Client: The target is a peptidoglycan hydrolase-like protein with a peptidoglycan-binding domain, from Bacillaceae, possibly just one domain of it. The binder is a nanobody, and both chains are numbered sequentially.

Target: MILRHGDRGKNVEQLQEDLLTLGENLPNYGADGHFGDETEAAVRSFQSRHNLHVDGVVGPETFGQIERLLAADEELYRVQVGAFSTRENAETIEEQLKNDGYDTYIVKG

Starting nanobody: EVQLVESGGGLVQAGGSLRLSCAASGSVDGYGSARWYRQAPGKQRELVASIRFSGKTEYVDSVKGRFTISRDNAENTLYLQMNSLKPEDTAVYYCWDASVIYYDDDYWGQGTQVTVSS

The predicted pose of the binder on its target:
């Protein structure tokens, strides 16, 4: 499968959602399922950041890098800052960390 | 040409179960997600569940714990197991698969009707 400028559909929508997740920008149209100038620019930026061939065209190598990066996000090294028997106690600590500029989230388990 | 065919819908009483199937024929890539959407009369089509090629699943809150999405990669078939059905689950259910190459950008199958009686 290859996606390029002028393509539309569910594959383009999925690509756009994945690019947003991986830190690219689609400021005007978002994940609208239409591969336009904005999407091509995001693809070129992604390819440049990840040392791929920068052609604005999404082929197997670019798709493979996207899937690899999305899989790596599930294998993050995590620092757990506490464990609490109530959500309220966990939220208190979360608020403190967010005020200090950290991104946080709470897991139950 | 790729075609997505939904099946397995029907009339069921509240608390019952149904298993939906979506068969895809044609070219499939190892990228993206397959999804179930539903559309109740007079409402917009909404996401119900998704599964990535990696196996990662996501669900809308209203179906968590009741519905299970799965995929048989060998048969290229997507499933939705629906348990503890409620009248508010009544809708036409559609599959969506970003790994499938389409000739029509806006292609949707006919869907499968699920009707849950109280």
């Amino acid at each position: 499968m290859i996606l390029r400028h002028g393509d539309r559909g569910k594959n383009v929508e999925q690509l756009q959602e994945d690019l947003l997740t991986l830190g690219e920008n689609l400021p005007n149209y978002g994940a609208d399922g239409h591969f336009g100038d904005e999407t091509e620019a995001a693809v070129r930026s992604f390819q440049s950041r990840h040392n791929l061939h920068v052609d604005g065209v999404v082929g197997p190598e670019t798709f493979g890098q996207i899937e690899r990066l999305l899989a790596a996000d599930e294998e993050l090294y995590r620092v757990q800052v506490g464990a609490f028997s109530t959500r309220e106690n966990a939220e208190t600590i979360e608020e403190q960390l967010k005020n200090d500029g950290y991104d946080t989230y709470i897991v139950k388990g | 040409e790729v075609q997505l065919v939904e099946s397995g819908g029907g009339l069921v009483q509240a608390g019952g179960s149904l298993r939906l199937s979506c068969a895809a024929s044609g070219s499939v890539d190892g990228y993206g997600s397959a999804r179930w959407y539903r559309q109740a009369p007079g409402k917009q089509r909404e996401l119900v569940a998704s599964i990535r090629f990696s196996g990662k699943t996501e669900y809308v809150d209203s179906v968590k714990g009741r519905f299970t999405i799965s995929r048989d990669n060998a048969e290229n078939t997507l499933y939705l197991q629906m348990n503890s059905l409620k009248p508010e689950d009544t809708a036409v259910y559609y599959c969506w698969d970003a790994s499938v190459i389409y000739y029509d950008d806006d292609y949707w199958g006919q869907g499968t009707q699920v009707t849950v009686s109280s």

How does it sit?

Consultant: All structures and binding effects here are computed estimates, awaiting confirmation by experiment. The nanobody covers a mostly helical face. In CDR1, Y31 packs against target Q14, F63, I66 and E67 and hydrogen-bonds to D18, while R35 forms a salt bridge with target E17. In CDR2, R52 pairs with target D18 and E67, and K56 with E74. CDR3 lies along target K10, N11 and E13, reaching M1 and R8.

Client: Call the best design so far the parent. Would a variant with S33N and R52F bind more weakly than the parent, or more strongly?

Consultant: Much more weakly, by prediction. In the parent, binder S33 hydrogen-bonds to target Q14 and R52 bridges two acidic side chains. The variant has no reliable placement. Phenylalanine cannot balance those charges, a plausible cause, although S33N may contribute.

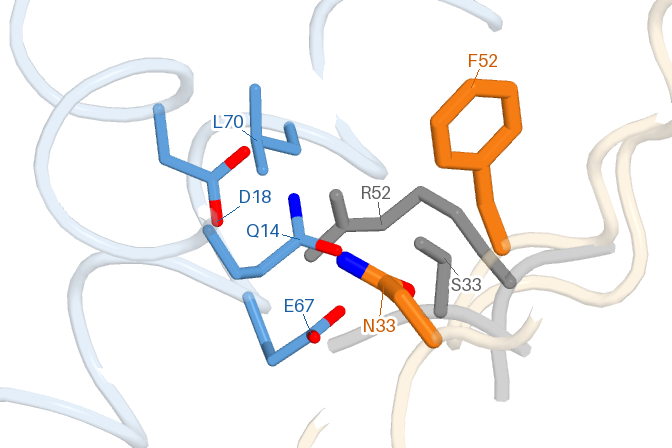
R52F and S33N overlaid on the parent's pose near target Q14, D18, E67 and L70, with old side chains gray, new ones orange and target residues blue. Here and below, any dashes link polar atoms that lie close in one sampled model; only those that persist from model to model count as bonds in the text.

Client: Are S99Y and I101F, in CDR3, deleterious to binding?

Consultant: Yes, severely so in the prediction. Binder S99 only grazes target N11, and I101 rests against target M1. No dependable arrangement emerges with the two aromatic rings, perhaps because the loop lacks room for one or both.

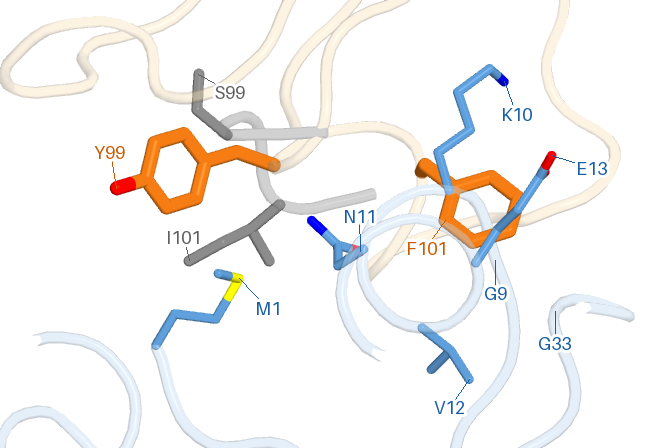
I101F and S99Y overlaid on the parent's pose, with target M1 and G9 through E13.

Client: Would A98L with Y102F compromise the hold on the target?

Consultant: Yes, the predicted hold loosens. Binder L98 keeps alanine's backbone hydrogen bond to target N11 and its packing on Q14, and adds K10. But F102 leaves target K10, where the tyrosine packs, and just brushes N11. Binder D105 gains a backbone bond to target K10 but loses its salt bridge to R8. The binder also loses S33's backbone bond to Q14 and W96's packing on E13, suggesting disruption beyond the changed positions.

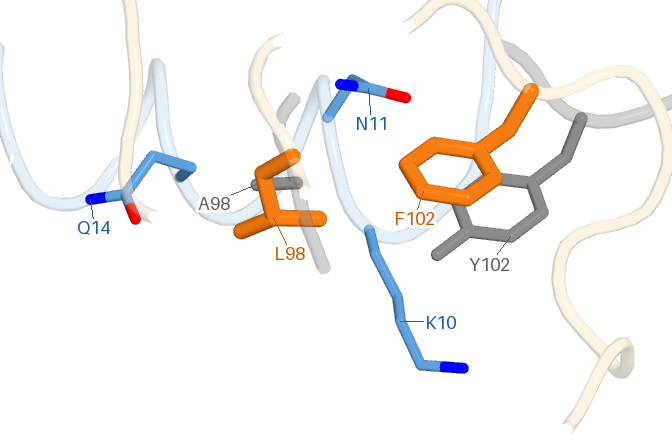
A98L and Y102F beside target K10, N11 and Q14.

Client: True or false: A98L, S99T and Y102G together change binding very little.

Consultant: False; predicted binding deteriorates, and the binder's position becomes uncertain. Glycine removes the ring that lies against target K10 and may loosen CDR3. Both variants containing A98L fall behind, but both also alter Y102, so the blame cannot be assigned.

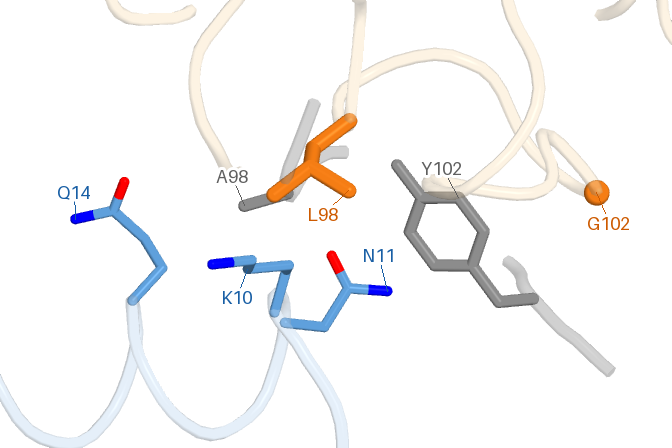
A98L and Y102G with target K10, N11 and Q14.

Client: Is Y31S alone weaker or stronger?

Consultant: Far weaker, most likely, with no credible bound arrangement. The binder's tyrosine fits among target Q14, F63, I66 and E67 while hydrogen-bonding to D18. Serine keeps a hydroxyl but has neither the ring nor the reach, so it presumably leaves that pocket unfilled.

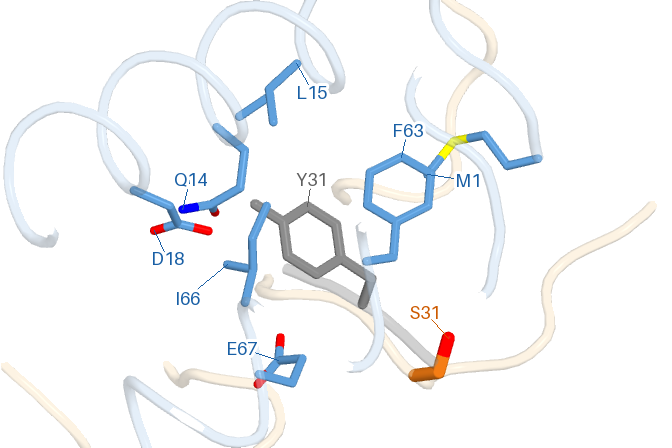
Y31S overlaid on the parent's pose, among target M1, Q14, L15, D18, F63, I66 and E67.

Client: Is R52Q deleterious?

Consultant: Yes, it is predicted to be very damaging, and the complex no longer settles. Glutamine is polar, but shorter and uncharged, so it cannot replace the salt bridges to target D18 and E67. Together with the R52F variant, this suggests the site needs arginine's positive charge and reach.

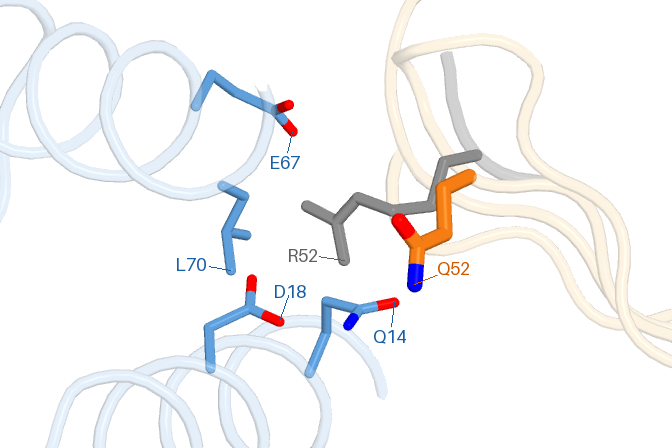
R52Q overlaid on the parent's pose, facing target Q14, D18, E67 and L70.

Client: Would V100H compromise the hold?

Consultant: Yes, it probably would, and the variant's placement is doubtful. Binder V100 bonds to target N11 through its backbone, which histidine also has, so the contacts alone don't explain this. A larger side chain may disturb the loop's shape.

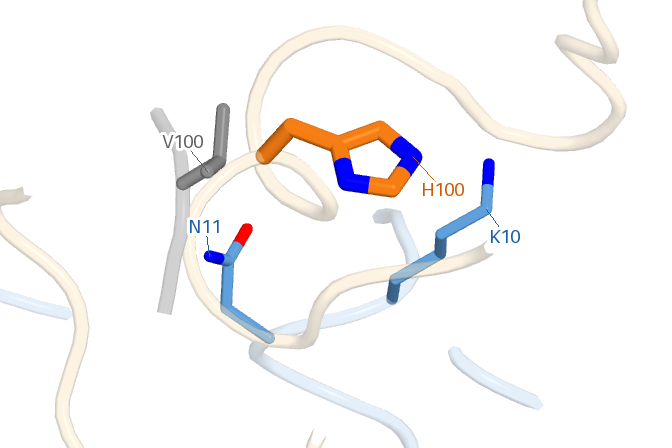
V100H overlaid on the parent's pose, next to target K10 and N11.

Client: True or false: D104S changes binding very little.

Consultant: False; predicted binding improves, and this variant becomes the parent. Neither residue at this CDR3 position touches the target consistently. Nearby, however, binder A98 now packs on target K10, and binder D106 packs on G9 and hydrogen-bonds to the K10 backbone. Removing one of three consecutive aspartates may ease repulsion and let the loop settle closer.

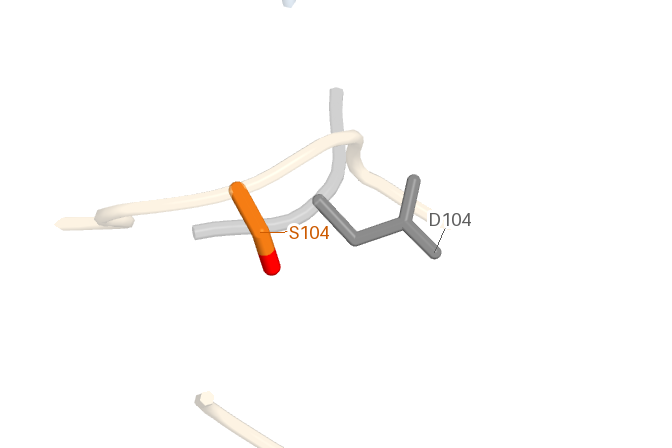
D104S, with no target residue close enough to draw.

Client: Would adding K56F, T57K and S99T make binding weaker or stronger?

Consultant: Stronger, most likely, and all three carry forward. Binder K56 has no lasting contact in the current parent, despite its initial salt bridge, whereas F56 packs against target E74. A ring can lie along the nonpolar stem of glutamate. Binder positions 57 and 99 lack steady contacts before and after, while Y102 gains a backbone bond to target N11. The benefit belongs to the set, since no change is isolated.

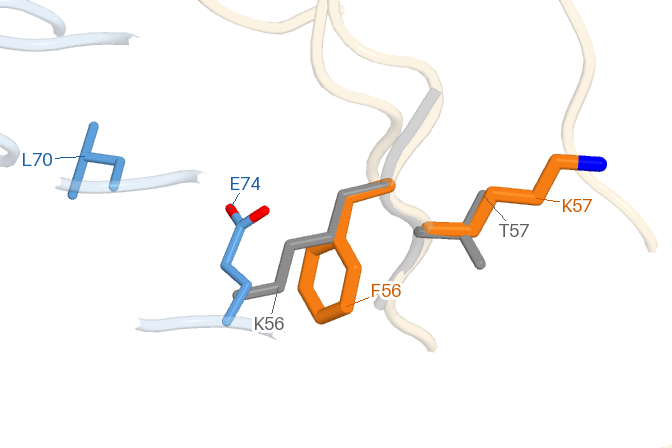
K56F and T57K, with target L70 and E74.

Client: Are W96L, S104A and D105N deleterious?

Consultant: Yes, predicted binding drops sharply. Binder W96 spans target K10 and E13, but leucine reaches only K10. Neutral N105 gives up the packing and salt bridge with target R8, and position 104 stays out of contact. Binder A98 and Y107 also lose their contacts with target K10, and D29 loses a hydrogen bond to the M1 backbone. The smaller side chain and the missing charge could both matter.

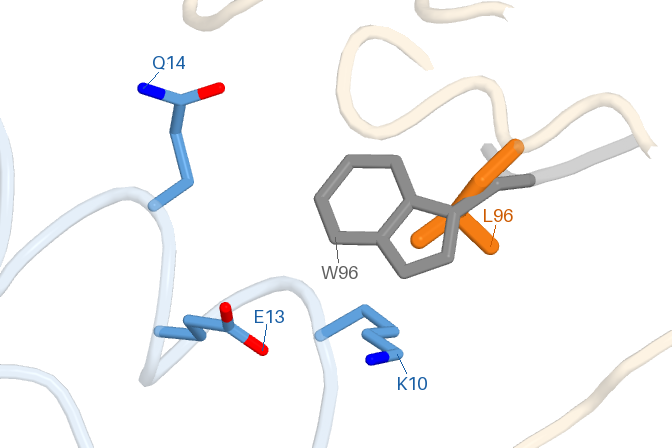
W96L against target K10, E13 and Q14.

Client: Would F56N, W96E and Y103F compromise the hold?

Consultant: Yes, badly, going by the prediction, which finds no convincing fit. The binder loses the rings that pack on target E74 and on K10 and E13. Glutamate at 96 might also be repelled by target E13. Binder Y103 has no regular contact to lose.

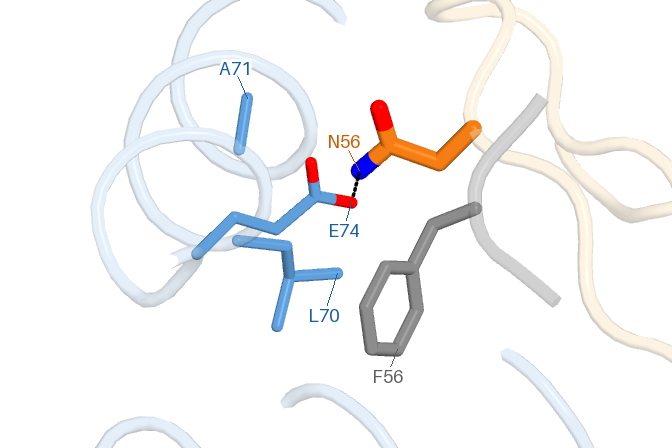
F56N near target L70, A71 and E74.

Client: True or false: R35H, F56M and V100I change binding very little.

Consultant: False; computed binding deteriorates greatly, leaving the placement unresolved. Histidine is shorter than arginine and mostly neutral, so binder position 35 probably loses its salt bridge to target E17. Methionine replaces the ring at target E74, and isoleucine enlarges position 100, as histidine does earlier. Any of these could contribute.

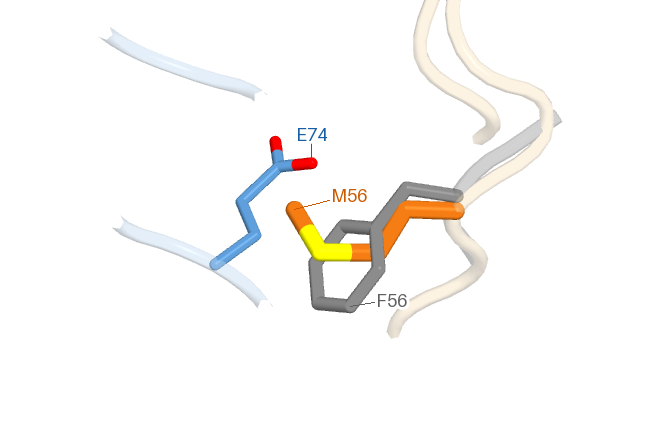
F56M overlaid on the parent's pose, beside target E74.

Client: Is Y107G weaker or stronger?

Consultant: Much weaker, in all likelihood, with no trustworthy docking. Binder Y107 bonds to target K10 through its backbone. Glycine could in principle do that too, so I infer that the tyrosine helps hold the base of CDR3 in shape, where glycine would be too flexible.

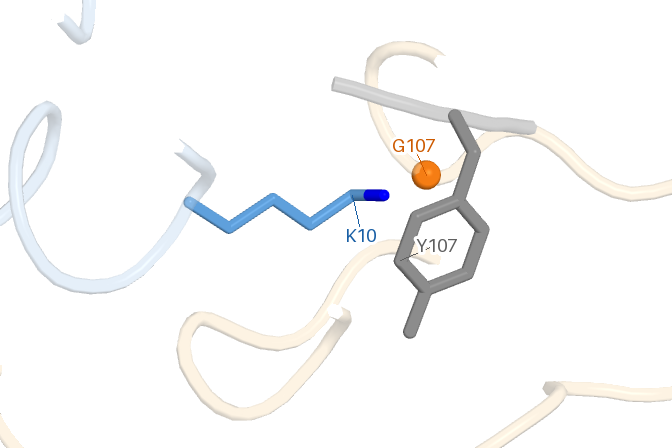
Y107G overlaid on the parent's pose, with target K10.

Client: Are R52F, S54E and F56Y, all in CDR2, deleterious?

Consultant: Yes, the predicted loss is large, and no firm arrangement appears. Binder R52's salt bridges are again removed, which alone could account for it. Binder S54 only skims target E74, so glutamate there may bring like charges together. The effect of F56Y cannot be separated out.

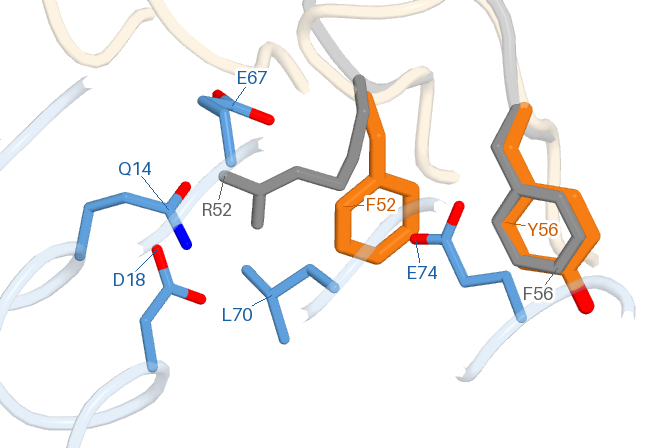
R52F and F56Y overlaid on the parent's pose, with target Q14, D18, E67, L70 and E74.

Client: Would G32N, Y102H and D106Y compromise the hold?

Consultant: Yes, it is expected to suffer greatly, and the fit becomes uncertain. Binder G32 bonds through its backbone to target E67, where a side chain may crowd. Histidine offers a smaller ring than Y102, which packs on target K10 and bonds to N11. Replacing binder D106 removes a like charge near target E13, but any relief fails to rescue the combination.

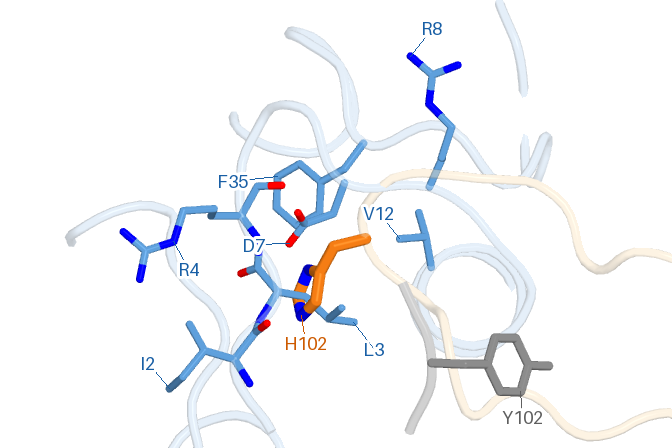
Y102H overlaid on the parent's pose, with target I2, L3, R4, D7, R8, V12 and F35.

Client: True or false: F56Y with A98W changes binding very little.

Consultant: False; predicted binding deteriorates steeply, with no well-defined complex. Binder A98 tucks against target K10 and Q14 while its backbone bonds to N11, so tryptophan may simply be too large. F56Y adds only a hydroxyl near target E74, though it cannot be cleared.

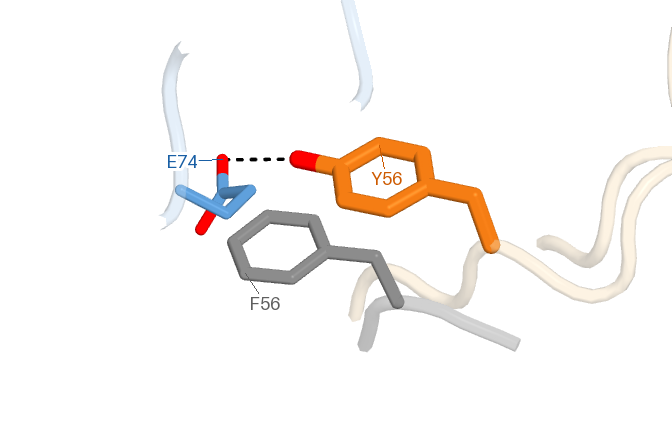
F56Y next to target E74.

Client: Would F53I with I101K bind more weakly or more strongly?

Consultant: More strongly, the prediction says, making this the new parent. In CDR2, I53 packs on target E67, where phenylalanine has no steady contact. In CDR3, K101 preserves the packing on target M1 and adds a hydrogen bond to the I2 backbone, which suits lysine's long carbon chain and polar tip. Binder Y31 also gains packing on target M1 and a bond to the Q14 backbone. Either change, or both, may be responsible.

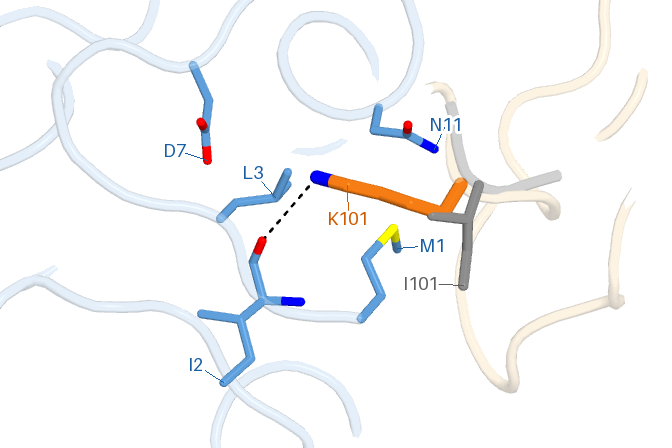
I101K with target M1, I2, L3, D7 and N11.

Client: Are D29E and Y107G deleterious?

Consultant: Yes, heavily so in the prediction, and the binder finds no secure position. Binder D29 packs on target M1 and bonds to its backbone, and a longer glutamate might misalign that. But Y107G is already very damaging alone, so this says little about D29E.

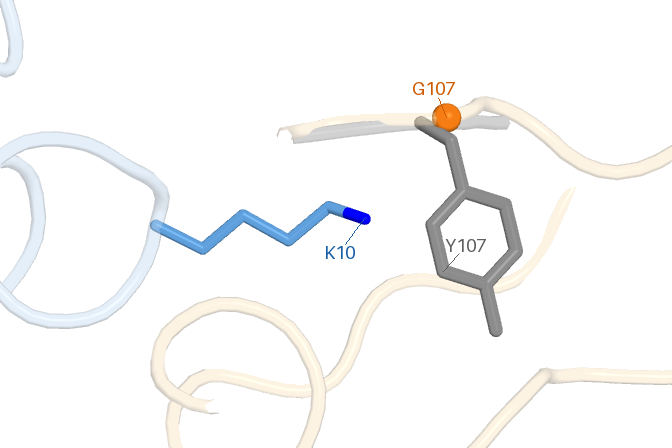
Y107G overlaid on the parent's pose, near target K10.

Client: Which design is best overall?

Consultant: The one carrying F53I, K56F, T57K, S99T, I101K and D104S. Its predicted binding is far better than the starting design's, and its interface is modelled with confidence.

Final nanobody: EVQLVESGGGLVQAGGSLRLSCAASGSVDGYGSARWYRQAPGKQRELVASIRISGFKEYVDSVKGRFTISRDNAENTLYLQMNSLKPEDTAVYYCWDATVKYYSDDYWGQGTQVTVSS

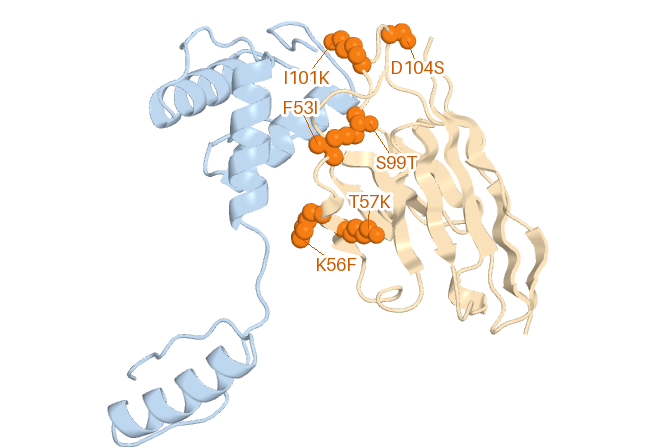
The whole final complex, with the target pale blue, the binder pale orange and side chains that differ from the start as orange spheres.

Client: So what does this target want from a binder?

Consultant: The predictions favor, most clearly, tyrosine at binder 31 in the pocket by target F63 and I66, arginine at 52 against target D18 and E67, and tyrosine at 107 and valine at 100, whose backbones bond to target K10 and N11. Serine is preferred over aspartate at binder 104.

Combined changes give softer support for binder R35 opposite target E17, W96 and Y102 against target K10, and small residues at binder 32 and 98. They also favor binder I53 and F56 packing on target E67 and E74, and K101 reaching the target's N-terminus.

They argue against neutralizing the arginines, shrinking the interface aromatics, putting glycine at binder 107, or adding bulk at binder 98 to 100, where CDR3 runs along target N11.